Student: What are we starting from, and how does the binder sit?

The target, a DUF3617 family protein from Bdellovibrio sp., or possibly one domain of it: MKTFMLILISVLSLAATKSKVKPTAATTALAAGQWHSEAHFKLNGIPMPPSDDKNCVTKEETKDVKKAIEESLARNDCKLITWVMKKETVDATVSCANDDFSADGTLKGTFSQKKYDLAGDIQGKHKLLGKARAHVKLTGEWIGECKQ

The starting minibinder: NKEFEEFLEEVDELVEENLDLPLPEIVFKALRALAEFRQGRGFSFREQMNQIEEVMEFTEEVAEEKRKEREENQ

Predicted starting complex, target first:
Amino acid sequence: MKTFMLILISVLSLAATKSKVKPTAATTALAAGQWHSEAHFKLNGIPMPPSDDKNCVTKEETKDVKKAIEESLARNDCKLITWVMKKETVDATVSCANDDFSADGTLKGTFSQKKYDLAGDIQGKHKLLGKARAHVKLTGEWIGECKQ
Amino acid sequence: NKEFEEFLEEVDELVEENLDLPLPEIVFKALRALAEFRQGRGFSFREQMNQIEEVMEFTEEVAEEKRKEREENQ
């Protein structure tokens, strides 16, 4: 179970707590500052109540989104398989496996300095759930500087 | 969290009532109950993921214990 949940957490790390280097291929990066994020997800068809978080993102955390995601994925037995980041879009795939769990996932959407809108689709097998599938919608909005 | 621990007591009863089902079906029912428990309670995404993991592990442990007890009492 830990690996499946950590895949979802790893996707959210982009929005809140990681990242040190700006991607050179993209024309925009996420702005440092206070962010309001929302996550909506279903697990095996069960709609979970949305989450609503406020997080401070530092300038260091905005510098290298891809590397931060790769490192977070690796800590969770996952690999980034494809990563395409153009202008203000991202399209990525991941693969995860350990003794108890295997899964593949996609993450697609848009981002800018002050906003992101991402959708994820993860499917796999888990010993306790059997087939496992999650759909996640992640949105975020910059709302100010952290000291406020 | 004391409210979540009280919710796990409801999961224990749910497992007892559904002990004849395959484990994945019991886990599915427990996760539906978790979604209902969360309504209006304002958990962060990380908290929600941790609760899913805890409910699944708790359900497995309780189901195994109750099946052993039922076999010993037959």

Tutor: Every structure and outcome here is a computed prediction, not an assay result. From the binder's second helix, P24 and V27 rest against target L129, F28 and R32 against I46, and R38 against P49. From its third helix, F45, M49 and I52 gather around target F41 and also reach hydrophobic residues near the target's N-terminus. Binder Q48 hydrogen-bonds to the backbone of target P49, E53 lies against target K2, and M56 and E60 meet target L128.

Student: Which way does affinity move with N50A in the binder?

Tutor: Downward, by prediction. N50, in the third helix, has no lasting contact with the target, yet with alanine the binder cannot be placed reliably. The contacts don't explain this loss, and we keep asparagine.

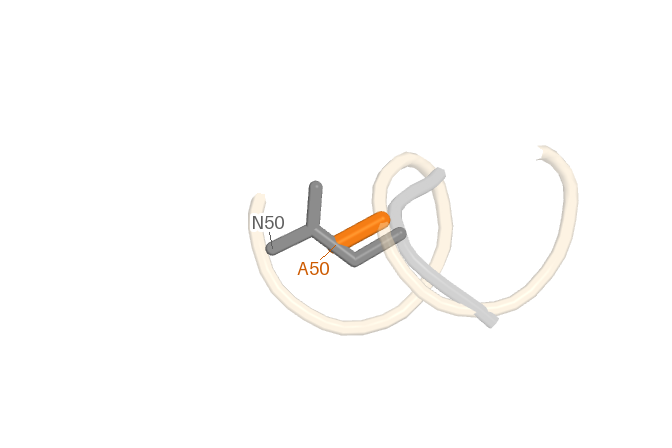
N50A, with no target residue near enough to draw; close-ups show the old side chain in gray, the new in orange and target residues in blue. Throughout, dashed lines are the polar contacts of just the one model drawn; a bond that most other predictions lack is treated as absent in the text.

Student: Does the Q48N variant bind more tightly than the running best?

Tutor: No, about as tightly in the model. The shorter amide keeps the hydrogen bond to the backbone of target P49 and adds bonds to the P50 backbone and S51. Elsewhere, backbone hydrogen bonds form with target D52 and D53, but binder F45 leaves target A39 and F41. The polar gains may simply offset the hydrophobic losses. Q48 stays.

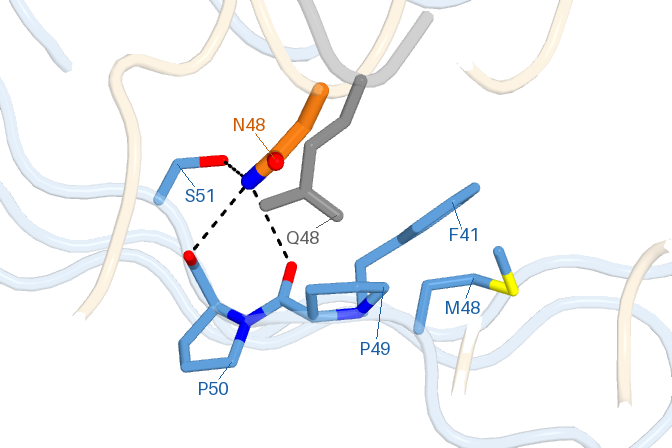
Q48N with target F41, M48, P49, P50 and S51.

Student: Is binding preserved with L31M?

Tutor: No, predicted binding is reduced. L31, in the second helix, only grazes target L43, I46, M48 and L129, but methionine leaves the complex without a dependable arrangement. Perhaps branched leucine fits among these hydrophobic groups better than a longer, more flexible chain. We keep it.

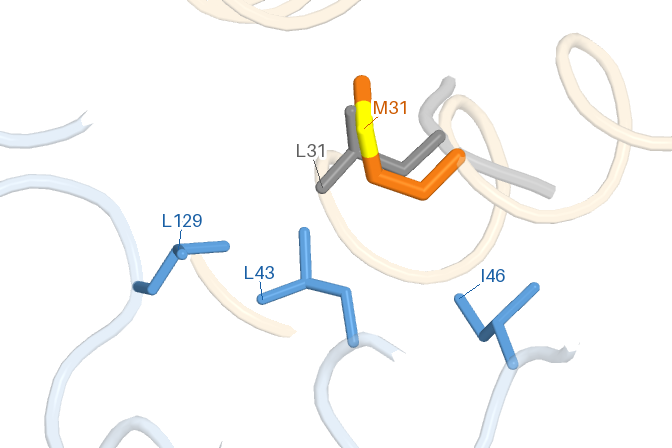
L31M with target L43, I46 and L129.

Student: Were the binder to carry S44Y, how would it fare?

Tutor: Likely on par with the running best. This loop serine brushes target S51 and D53, and tyrosine merely extends that light touch to D52. Binder A35 and Q48 gain contact with target M48, and Q48 bonds to S51, while binder M49 loses target I9 and I52 loses M5. The ring seems to find nowhere to bury itself, and serine remains.

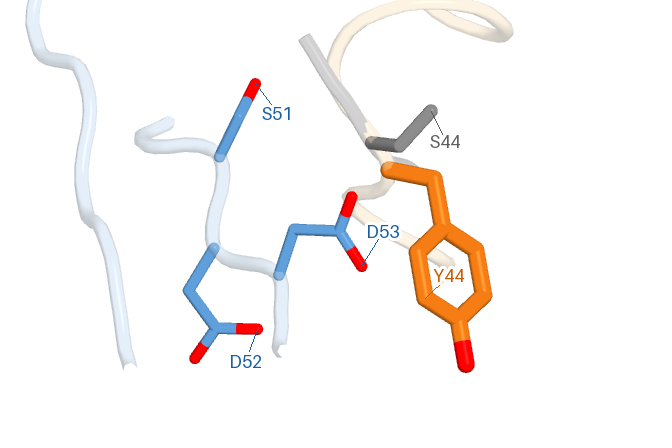
S44Y with target S51, D52 and D53.

Student: Would you expect R38W to destabilise the complex?

Tutor: Yes, it is likely destabilised. Arginine, in the second helix, lies against target P49, and tryptophan reaches M48 as well. However, binder F45 loses target F41, I52 loses M48, and Q48 loses its hydrogen bond. The bulky indole may win its own contact by displacing its neighbours, so the edit is dropped.

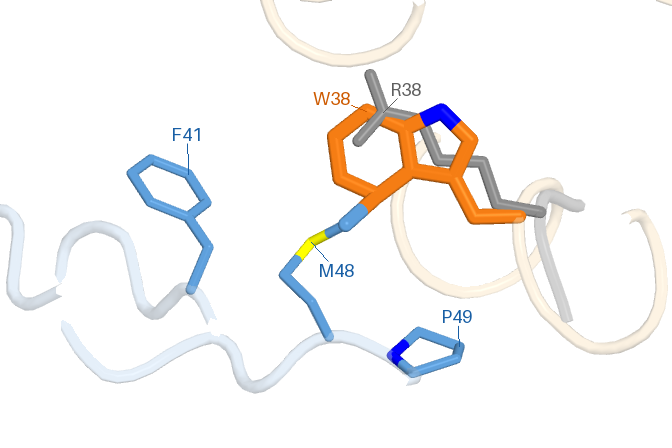
R38W with target F41, M48 and P49.

Student: In which direction does M49Y move affinity?

Tutor: Sharply downward in the prediction. Binder M49 nestles among target M5, L8, I9 and F41, and with tyrosine no trustworthy binding mode emerges. A rigid ring tipped with a hydroxyl probably suits this oily space poorly. Methionine stays.

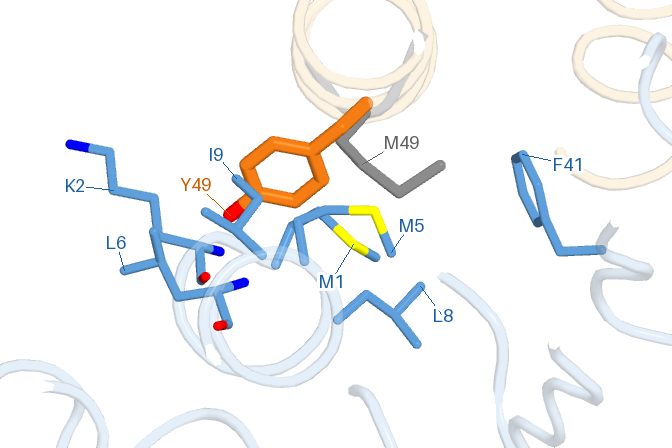
M49Y, laid onto the earlier design's pose, with target residues including M5, L8, I9 and F41.

Student: Does Q39A give tighter binding than the running best?

Tutor: Yes, it is predicted to be tighter. Glutamine and alanine at this loop position both just skim target P49. The gains come elsewhere: binder A35 meets target M48, and the backbone of F45 hydrogen-bonds to target D53. A smaller side chain may let the surrounding region settle closer. Q39A joins the running best.

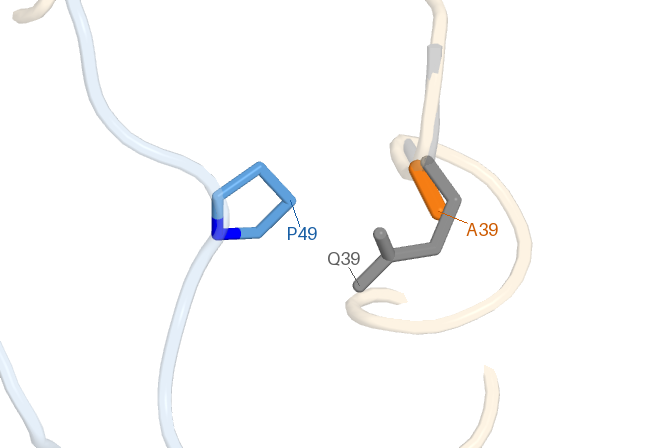
Q39A with target P49.

Student: Is binding preserved in the M49L variant?

Tutor: No, modelled binding falls. Leucine retains methionine's contacts with target M5, L8 and I9 but misses F41, and binder A35 comes away from target M48. In this setting, methionine's longer reach toward F41 may matter, and we keep it.

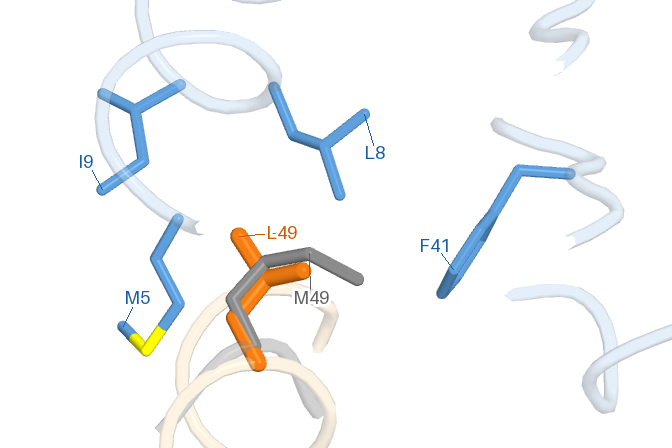
M49L with target M5, L8, I9 and F41.

Student: How would a binder carrying E53T fare?

Tutor: Likely better than the running best. Glutamate, in the third helix, lies against target K2, whereas threonine has no persistent partner, and binder I52 also loses target L43. The contacts don't account for the improvement, though they warn against assuming that an acid beside a lysine must help. E53T is carried forward alongside Q39A.

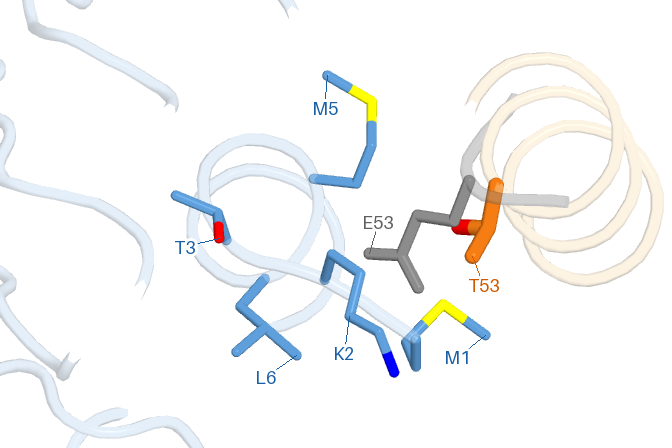
E53T with target M1, K2, T3, M5 and L6.

Student: Would you expect I52V to destabilise the complex?

Tutor: Yes, severely, according to the prediction. Binder I52 sits among target M5, F41 and M48, and with valine the binder has no convincing placement. Valine is only one carbon smaller, which suggests that this hydrophobic space needs filling precisely. Isoleucine stays.

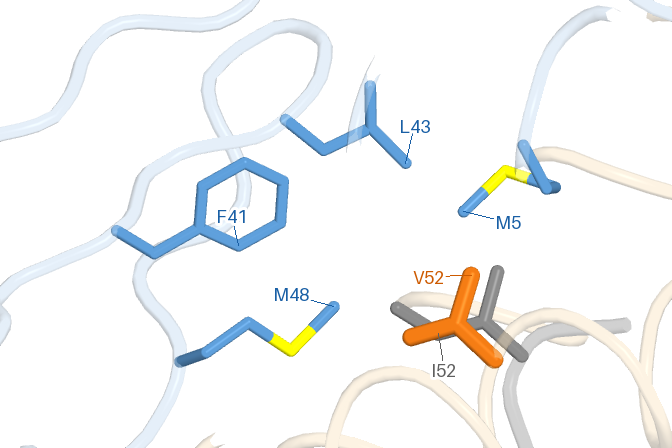
I52V with target M5, F41, L43 and M48.

Student: Where does affinity go with M49L, now that E53T is present?

Tutor: The computed affinity goes down. Methionine here touches target M5, I9 and F41, and leucine trades F41 for L8. Farther off, binder M56 gains target L129, but P24 loses it and V27 loses L128. Losing F41 again accompanies a poorer result, so we retain methionine.

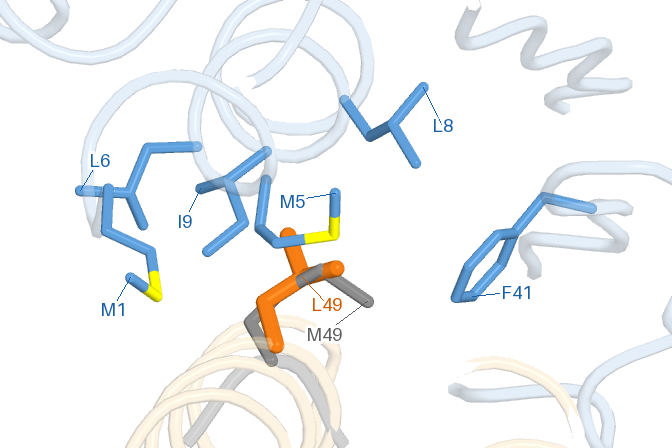
M49L with target residues including M5, L8, I9 and F41.

Student: Does the R38F variant bind more tightly?

Tutor: No, its predicted binding is about the same. Arginine now only brushes target P49, while phenylalanine lies against both M48 and P49. Meanwhile binder R32 loses target I46, and F45 loses S51 and its backbone bond to D53. The ring's hydrophobic contact may be balanced by those losses, and it is not adopted.

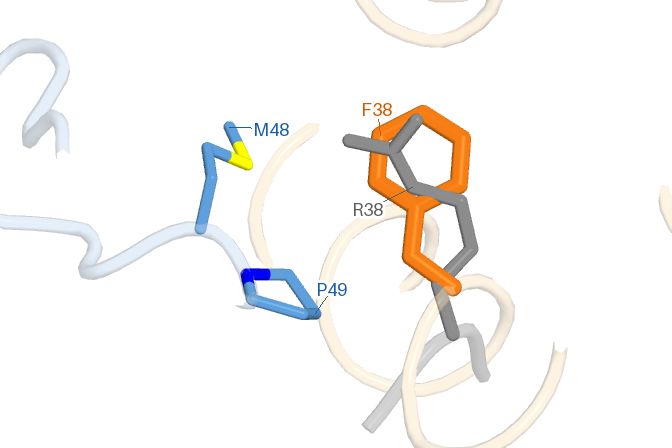
R38F with target M48 and P49.

Student: Is binding preserved with I52L?

Tutor: No, a large reduction is predicted. Where isoleucine engages target M5, F41 and M48, leucine yields no reliable arrangement of the complex. The two are isomers, so, taken with valine, this suggests that shape matters as well as size. I52 remains.

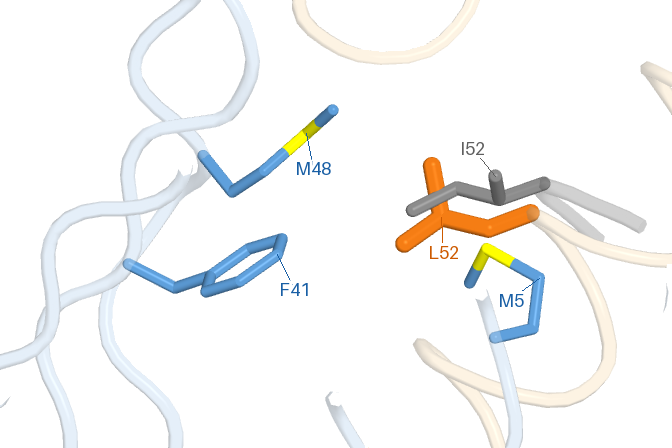
I52L with target M5, F41 and M48.

Student: Were the binder to carry F45M, how would it compare?

Tutor: Probably level with the running best. Methionine keeps phenylalanine's contacts with target I9, L12, F41 and S51 and the backbone bond to D53, giving up only L8. The position seems to need hydrophobic bulk more than an aromatic ring. With nothing gained, F45 stays.

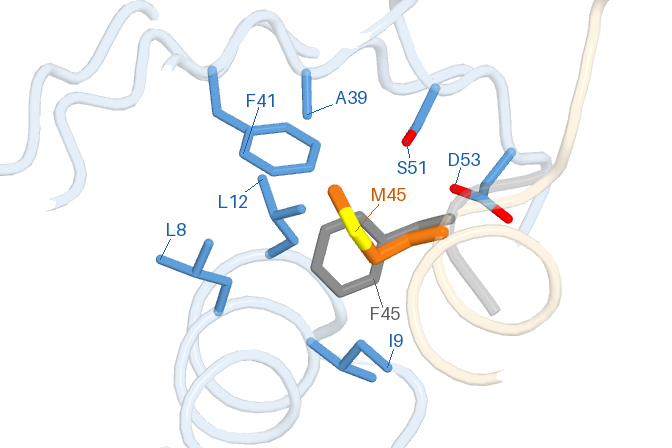
F45M with target L8, I9, L12, A39, F41, S51 and D53.

Student: Would you expect V27L to destabilise the complex?

Tutor: Yes, it is likely to be greatly destabilised. Binder V27, in the second helix, rests against target L128 and L129, and with leucine the binder's position becomes uncertain. There may be no room for a longer side chain against those leucines. We keep valine.

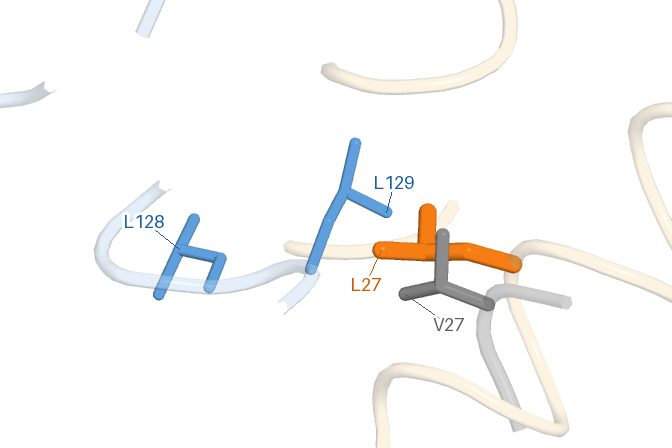
V27L with target L128 and L129.

Student: Which way does affinity move with R38M?

Tutor: Upward, in the model. Methionine turns arginine's glancing touch on target P49 into firm contact, although binder A35 loses target M48 and F45 loses S51 and the bond to D53. A slim, uncharged chain may cover the proline more comfortably than arginine or the aromatic rings do. R38M joins Q39A and E53T in the running best.

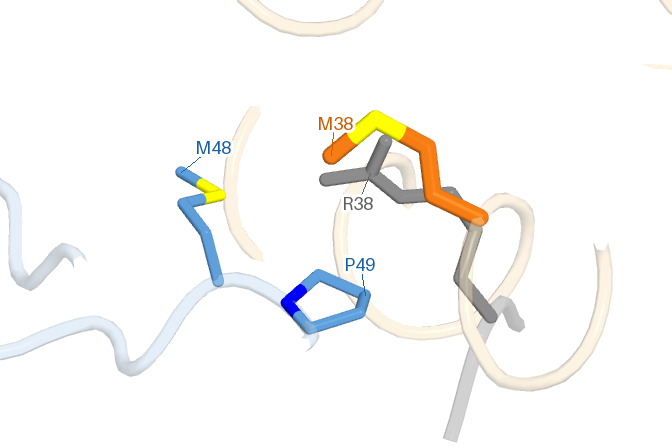
R38M with target M48 and P49.

Student: Does R46Q make binding tighter?

Tutor: No, it is expected to be just as tight. Binder R46, in the third helix, has no regular target partner, and glutamine only grazes target I9. The positive charge appears to matter little to this interface, and the running best is unchanged.

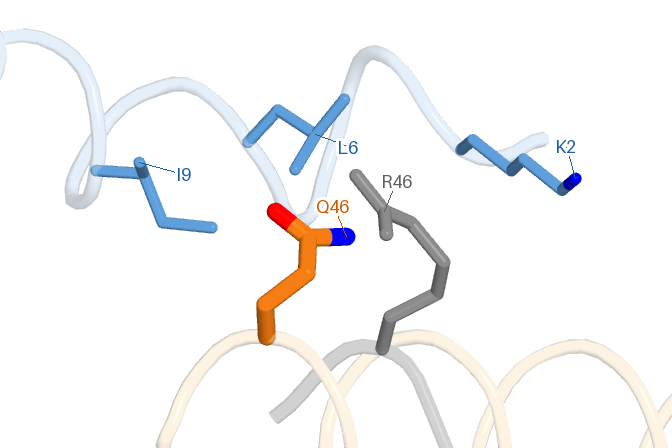
R46Q with target K2, L6 and I9.

Student: Is binding preserved with M49L, now that R38M is present?

Tutor: Yes, essentially preserved in the prediction. Methionine now contacts only target F41, while leucine reaches M5, I9 and F41. Binder F45 also gains target A39, and I52 gains F41. This time leucine holds on to F41, which may be why it costs nothing. It brings no improvement either, so methionine stays.

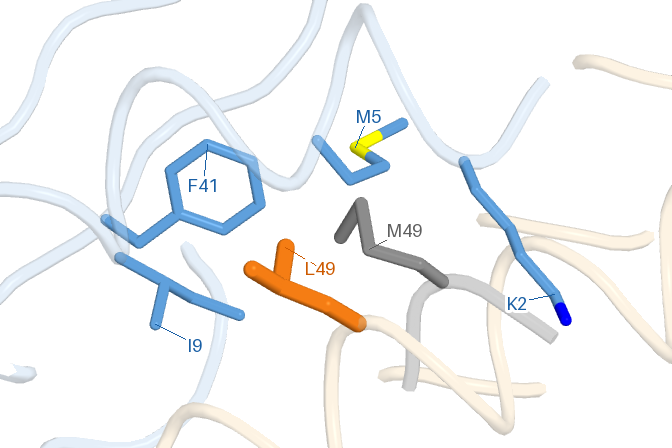
M49L with target K2, M5, I9 and F41.

Student: Which design is best overall?

Tutor: The one carrying R38M, Q39A and E53T. It is predicted to bind far better than the start, and its interface is modelled with confidence.

Its sequence: NKEFEEFLEEVDELVEENLDLPLPEIVFKALRALAEFMAGRGFSFREQMNQITEVMEFTEEVAEEKRKEREENQ

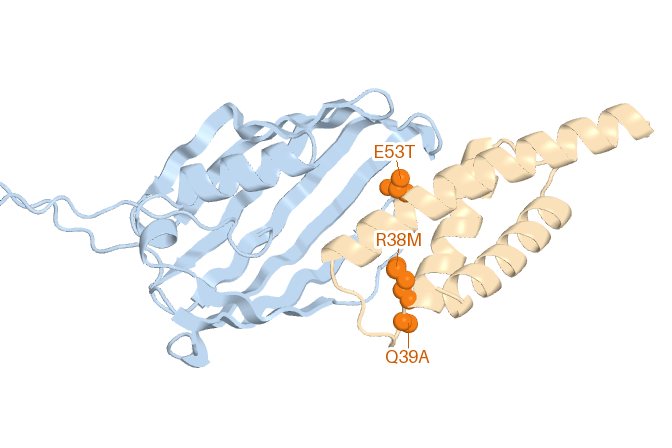
The whole final complex, with the target in pale blue, the binder in pale orange and the side chains that differ from the start as orange spheres.

Student: So what does this target want from a binder?

Tutor: The predictions favor closely fitted hydrophobic side chains over target F41, the loop from N44 to P49, and L128 and L129. Binder F45 and M49 cover F41. Position 45 also accepts methionine, whereas leucine at 49 keeps pace only when it reaches F41. Isoleucine is preferred at 52, against target M48, valine at 27, against L128 and L129, and leucine at 31, beside L129. Binder P24, M56 and E60 add to that leucine patch, and F28 covers target N44 and I46, though none of these is varied here.

Around target P49, the predictions favor methionine at binder position 38, a small alanine at 39, and an amide at 48 to bond with the target backbone. They also prefer threonine to glutamate at 53 and asparagine to alanine at 50, for reasons the contacts leave open. They argue against tryptophan at 38, tyrosine at 49, and even conservative-looking swaps at 27, 31 and 52. Extra contacts alone are a poor guide, since those gained at one position often come with losses at another.